The binder covered a surface built mostly from loops on a bacterial protein containing a dinitrogenase iron-molybdenum cofactor biosynthesis domain. This surface mixed nonpolar side chains with exposed backbone and several charged groups. All structures and effects on binding described here were computed, and none was measured.

Target sequence: MAHVAIPVFRSRIAPVFDSCLRVLLIHIENDHEIKRTELRFDNLSSSERIAALQRAGVTTLICGGISEVLHTMLQSSGVCTITGIAGHVEEVLAAFLANRLDEPQFYMPGRRASRERPLPDPRGSLK

Starting binder, a helical miniprotein of 63 residues: NTEIKIEKAILQLFKYEKKVNPPAFKGKSEKEALKIFLKHFKPYFEKEGIEKPFEKLEKLLNQ

Predicted starting complex, target first:
Amino acid sequence: MAHVAIPVFRSRIAPVFDSCLRVLLIHIENDHEIKRTELRFDNLSSSERIAALQRAGVTTLICGGISEVLHTMLQSSGVCTITGIAGHVEEVLAAFLANRLDEPQFYMPGRRASRERPLPDPRGSLK
Amino acid sequence: NTEIKIEKAILQLFKYEKKVNPPAFKGKSEKEALKIFLKHFKPYFEKEGIEKPFEKLEKLLNQ
């Protein structure tokens, strides 16, 4: 059972998590979407954004850009983060469910420089 | 205002890009780094439908 959070702008992945207004929350079972809801992040502080994802039981965040502070806070909370992603939400979600999100068509221009992560950390990538 | 929030998001994305791709900006002034970023991300902004705030920033850098 997994809950995936996706910051959105119109029909696409929002450019950054830090200032996004809407987050799509997708409940997944057996590699299938069971339901989805939308969270409103209007006027939430950084800590409130993290708390909202934790309260919703989010296990994975798929986003474009994200500040170092929020990224560190999410990783410390055990949330798997997939950053530097761009594209239409439905195509990104379908690729995630098919284990094909690690393809260049979904990368923001700068993400191609480092496939796994920019840092040589021992962290798990997708738990 | 949606355009103002998009401009802020573009600048936040610039900070993100500098963090995840440091060699691309080594030895560059802030203004020059921003120009490199905007040029590299131009296709992305066009595909995402946010080219108008991008063009505004690009114009300001060329004044």

Each step mutated the incumbent, the best design up to that point, and was judged against it.

Step 1 made F41Q in the binder's second helix, where Phe41 rested against target Met108 and Pro109. Relative to the incumbent, the mutation made the predicted interaction far weaker. The variant could not be placed reliably on the target. Methionine and proline both suit an aromatic face, and a polar amide was probably a poor substitute.

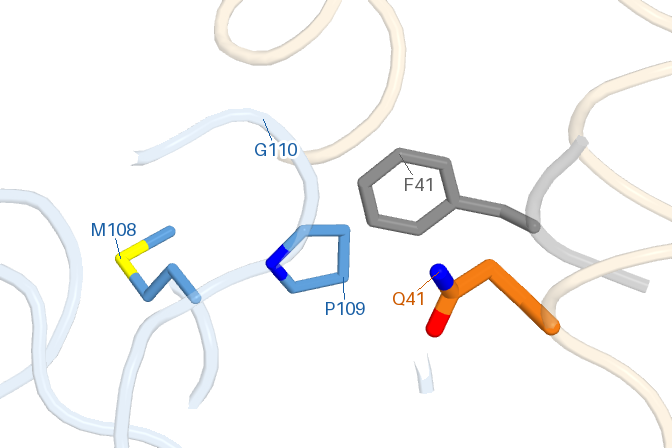
F41Q beside target Met108, Pro109 and Gly110, with the old side chain in gray, the new one in orange and the target's residues in blue. Here and below, any dashes link polar atoms that lie close in one sampled model; only those that persist from model to model count as bonds in the text.

Step 2 was N21E+K47R. Binder Asn21, in a loop, grazed target Gly110, and binder Lys47, in the second helix, brushed target Arg12. Computed binding deteriorated sharply, and no dependable complex emerged. Such marginal contacts did not explain the loss, which could not be assigned to either mutation.

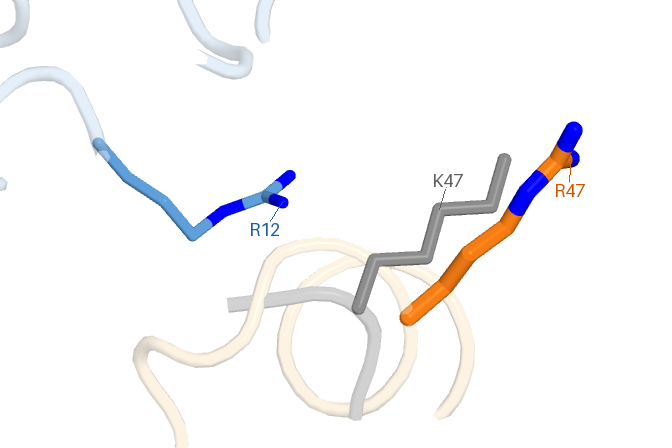
K47R near target Arg12, with the variant overlaid on the incumbent's pose.

Step 3 tried Y44L in the second helix, whose Tyr44 lay against target Ala86, Met108 and Pro109. The mutation greatly destabilized the modelled complex, leaving the binder's position uncertain. Leucine kept the nonpolar character but probably lacked the reach and flat face needed to span those residues.

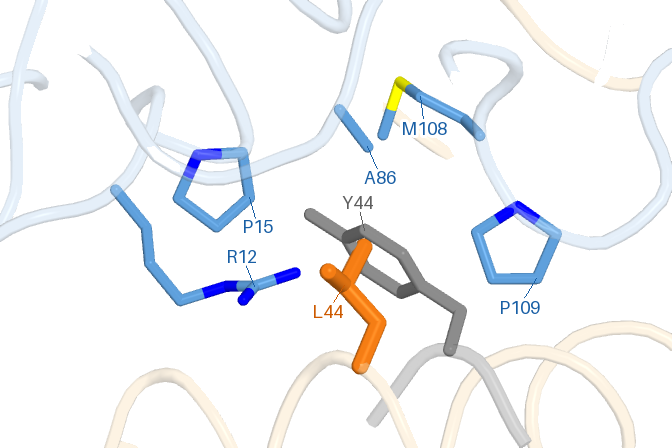
Y44L among target Arg12, Pro15, Ala86, Met108 and Pro109.

Step 4 introduced K5R in the first helix, where Lys5 leaned on target Leu21. With it applied, binding was predicted to be reduced, and no clear docking arrangement remained. The charge was conserved, so the broader guanidinium group may have fitted less well beside the leucine, although the contacts did not establish this.

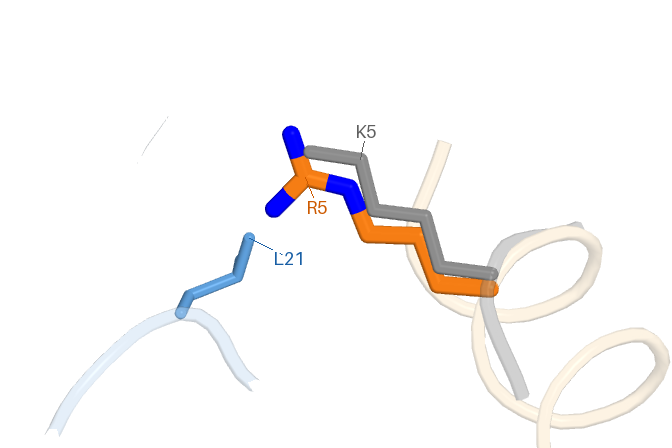
K5R beside target Leu21, with the variant overlaid on the incumbent's pose.

Step 5 made I50M in the third helix, where Ile50 touched target Phe9. The variant was expected to bind the target better. Met50 kept the Phe9 contact and also reached target Pro15, probably because its longer, unbranched side chain could extend across both rings. This design became the incumbent.

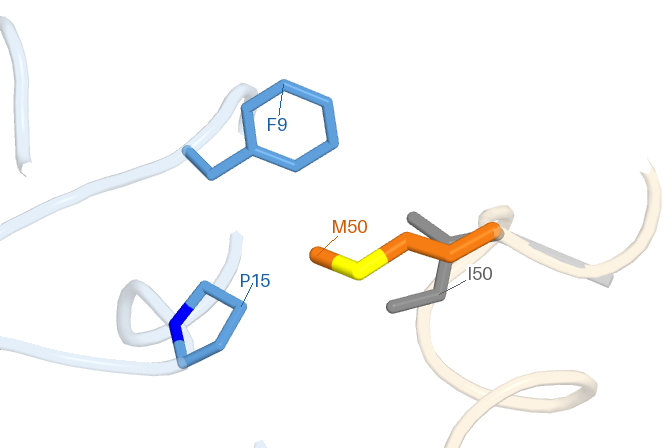
I50M with target Phe9 and Pro15.

Step 6, Y44V, replaced the binder tyrosine that covered target Ala86, Met108 and Pro109. It made the computed interaction much weaker than the incumbent's, with no trustworthy placement. Valine is shorter still than leucine and less favorable in a helix. Together, the two variants suggested that hydrophobicity without the large ring was insufficient here.

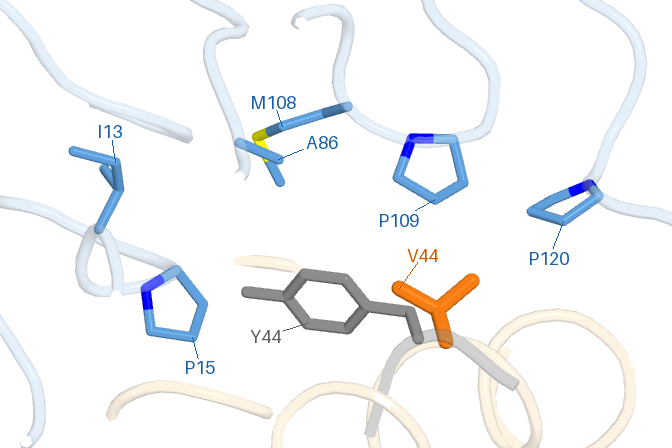
Y44V with target residues including Pro15, Ala86, Met108 and Pro109.

Step 7 was E48N, near the end of the second helix. Binder Glu48 lay alongside target Arg12 and formed a salt bridge with it. Predicted binding deteriorated markedly, and the binder's orientation became unclear. The short, neutral asparagine presumably gave up the ion pair without supplying anything in its place.

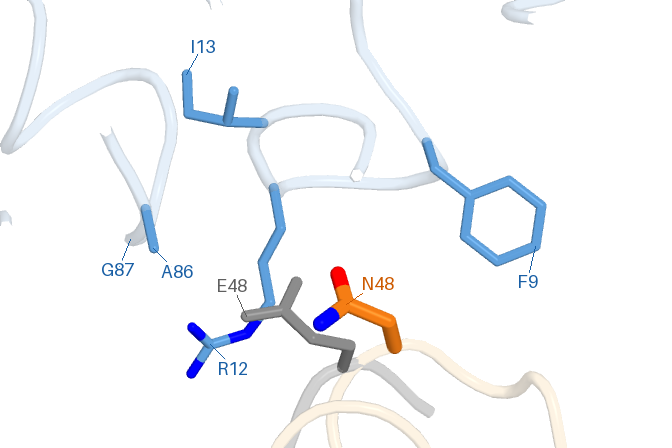
E48N with target Phe9, Arg12, Ile13, Ala86 and Gly87.

Step 8 tested F41H at the binder phenylalanine next to target Met108 and Pro109. The modelled complex was strongly destabilized and had no well-defined geometry. Histidine preserved a flat ring, but a smaller and more polar one, which suggested that this patch needed nonpolar surface as well as shape.

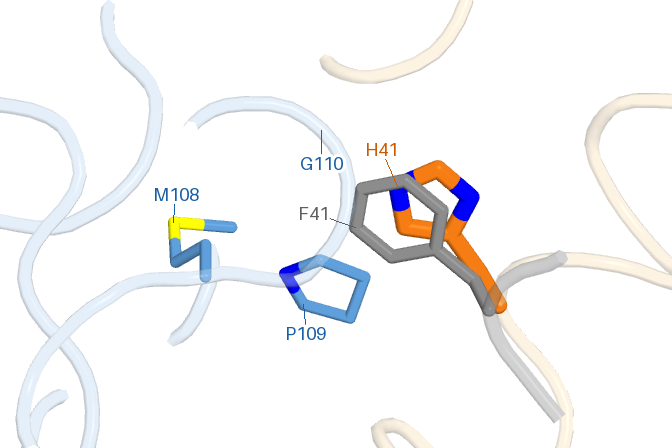
F41H beside target Met108, Pro109 and Gly110.

Step 9, E48Y, exchanged the binder glutamate paired with target Arg12 for an aromatic residue. Binding was predicted to be greatly reduced, and no credible arrangement was found. Tyrosine can stack with arginine, but here its rigid bulk may have been hard to accommodate, leaving the lost salt bridge uncompensated.

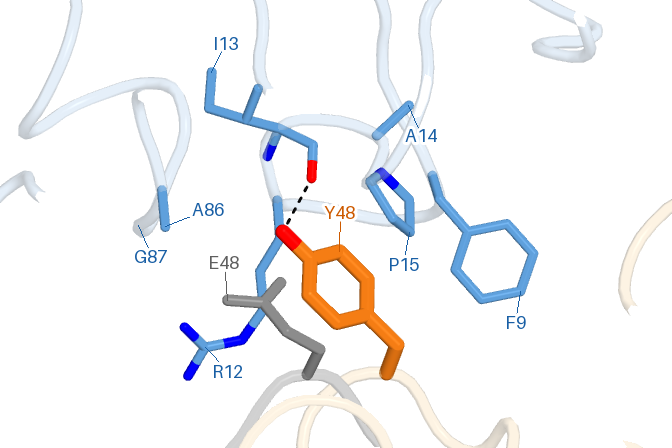
E48Y with target residues including Phe9, Arg12, Ile13 and Pro15.

Step 10 made Y16D in the first helix. Binder Tyr16 sat against target Gly65, Ile66, Thr83 and Gly84, and hydrogen-bonded to Thr83 and the backbone of Gly84. The variant was expected to bind far worse, and its location on the target was unresolved. Aspartate was probably too short to keep either the ring's packing or those bonds, and its charge would have been costly to bury.

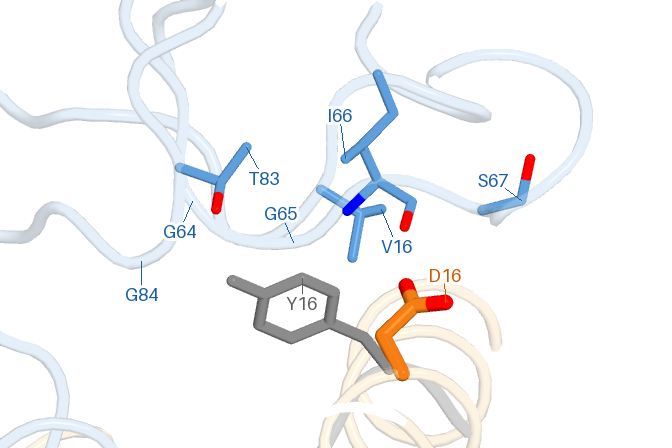
Y16D near target Gly65, Ile66, Thr83 and Gly84, with the variant overlaid on the incumbent's pose.

Step 11 tried E48L, again at the binder's salt-bridge partner for target Arg12. Relative to the incumbent, it made the predicted interaction far stronger. Leu48 nestled against target Arg12 and Pro15, and its backbone hydrogen-bonded to target Arg10. Binder Leu13 also gained contact with Pro15, while binder Lys5 and Ile6 lost theirs with target Leu21 and Phe9, suggesting a small shift in seating.

The salt bridge was therefore dispensable in the model. Leucine probably fitted the proline ring and the aliphatic stem of the arginine, where asparagine had been too polar and tyrosine too large. E48L joined I50M in the incumbent.

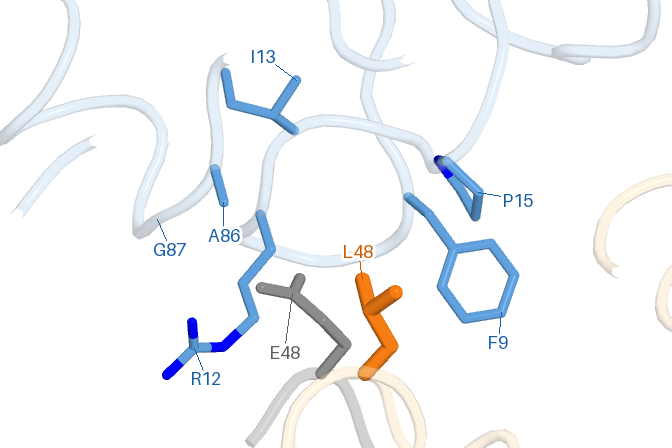
E48L with target residues including Phe9, Arg12, Ile13 and Pro15.

Step 12 was E17K in the first helix, where Glu17 made only glancing contact with target Gly110. Computed binding deteriorated steeply, and the variant found no settled position. Target Arg111 nearby might have disfavored a positive charge in this design, but the contacts offered no firm explanation.

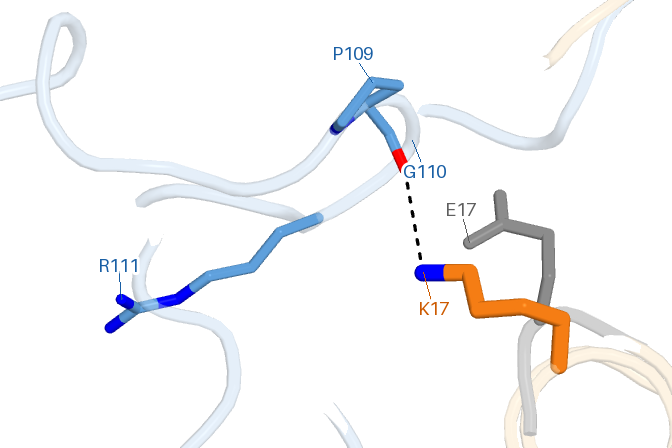
E17K near target Pro109, Gly110 and Arg111.

Step 13 combined K47P+L48R. Binder Lys47 now lay against target Arg12 and hydrogen-bonded to it through its own backbone, while binder Leu48 touched target Arg12 and Pro15 and bonded to Arg10. The pair severely destabilized the predicted complex, whose structure became unreliable. Proline could have distorted the helix end, and arginine would have brought positive charge close to the target's arginines. The two effects could not be separated.

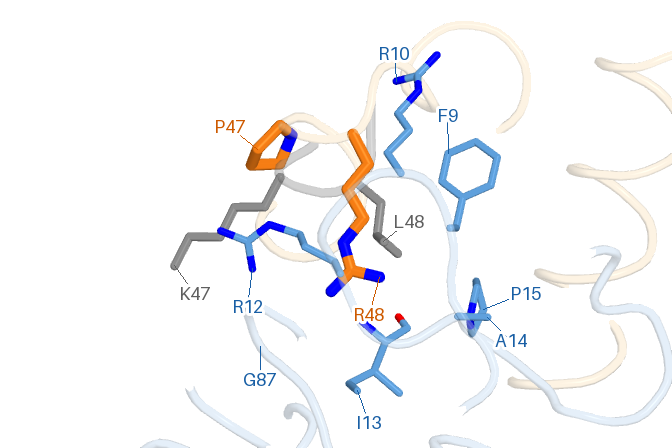
K47P+L48R near target Phe9, Arg10, Arg12 and Pro15, with the variant overlaid on the incumbent's pose.

Step 14 made Q12F+F41L. Binder Gln12, in the first helix, touched target Val16 and hydrogen-bonded to Ser19, and binder Phe41 still met target Met108 and Pro109. With both applied, modelled binding was much reduced, and no convincing fit appeared. One mutation removed a hydrogen-bonding side chain and the other an aromatic face, so either or both could have been responsible.

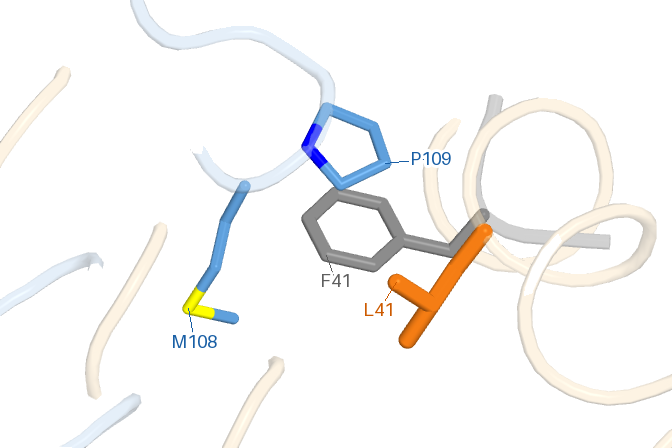
F41L beside target Met108 and Pro109, with the variant overlaid on the incumbent's pose.

Step 15 introduced K19R in the first helix, where Lys19 only skimmed target Glu68. The variant was predicted to bind better. Arg19 lay along target Ser67 and Glu68 and hydrogen-bonded to the backbone of Ile66. Its longer reach and hydrogen-bond donors probably suited the exposed main chain, although no salt bridge to Glu68 appeared. The mutation was carried forward.

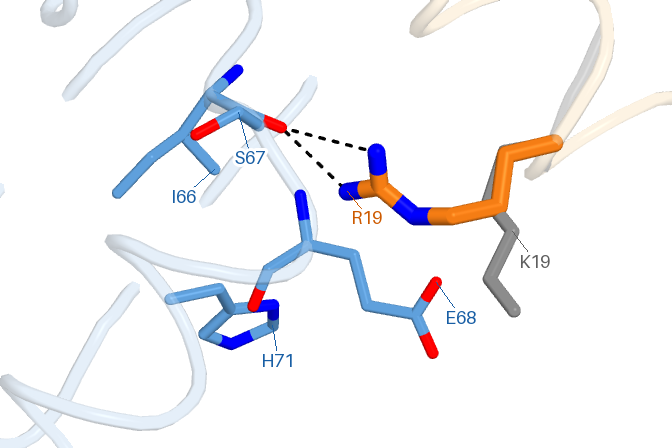
K19R with target Ile66, Ser67, Glu68 and His71.

Step 16 was F41N, at the binder ring facing target Met108 and Pro109. It made the computed interaction far weaker than the incumbent's, and the binding mode could not be determined. As with glutamine and histidine, a more polar side chain apparently could not cover this nonpolar patch.

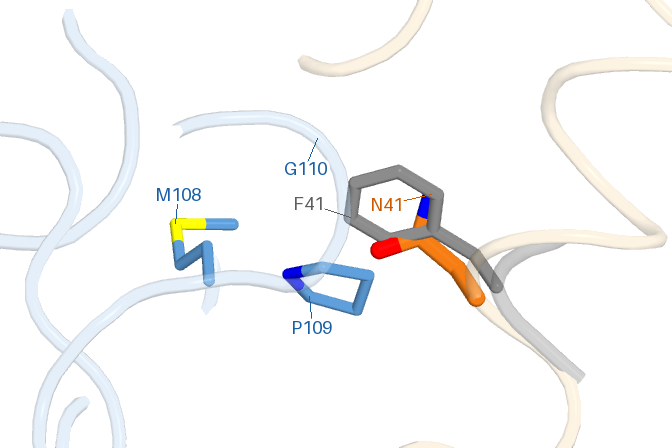
F41N near target Met108, Pro109 and Gly110, with the variant overlaid on the incumbent's pose.

Step 17 combined I6Q+E17K in the first helix. Binder Ile6 had no lasting contact with the target, and binder Glu17 just brushed target Gly110. Predicted binding improved over the incumbent. Gln6 met target Phe9, Lys17 hydrogen-bonded to the backbone of target Pro109, and binder Leu48 also gained contact with Phe9.

E17K had fared very poorly alone in step 12, but it now came with both Gln6 and Arg19, so its effect seemed to depend on the rest of the binder. Neither mutation in this pair could be credited separately, and both were kept.

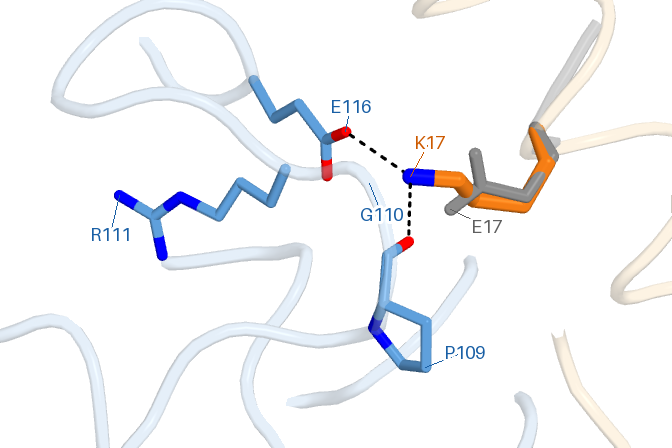
E17K with target Pro109, Gly110, Arg111 and Glu116.

The best design overall carried I6Q+E17K+K19R+E48L+I50M. It was predicted to bind far better than the starting design, and its interface was modelled with confidence.

Final sequence: NTEIKQEKAILQLFKYKKRVNPPAFKGKSEKEALKIFLKHFKPYFEKLGMEKPFEKLEKLLNQ

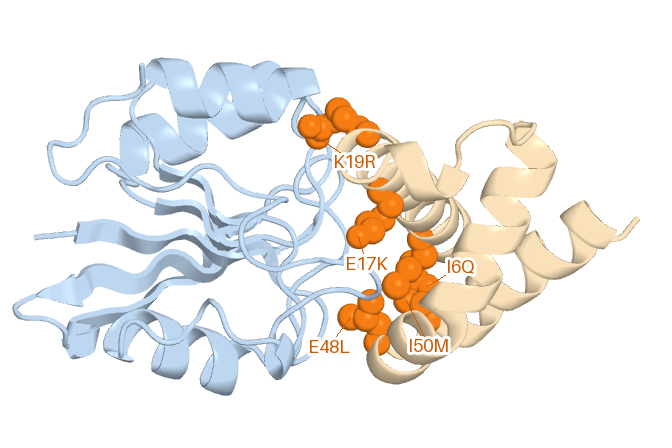
The whole final complex, with the target in pale blue, the binder in pale orange and the side chains that differ from the start as orange spheres.

The predictions favored a binder with aromatic side chains at three positions: Tyr16 against the target's Gly65, Ile66, Thr83 and Gly84, and Phe41 and Tyr44 over the patch around target Pro109. Around target Phe9, Arg12 and Pro15 they favored medium-sized nonpolar side chains, Leu48 and Met50, even at the cost of a salt bridge. Binder Leu13 and Phe45 also met target Pro15, but neither was varied.

At the polar edges, the predictions favored binder Arg19 reaching the backbone of target Ile66. Binder Gln12 kept its bond to target Ser19, though it was never tested alone, and binder Lys17 was favored only in the design that also held Gln6 and Arg19. The changes to avoid were smaller or more polar replacements for the three aromatic residues, and asparagine or tyrosine at binder position 48. Arginine at position 5 and the pairs N21E+K47R, K47P+L48R and Q12F+F41L were also disfavored in the designs where they were tried.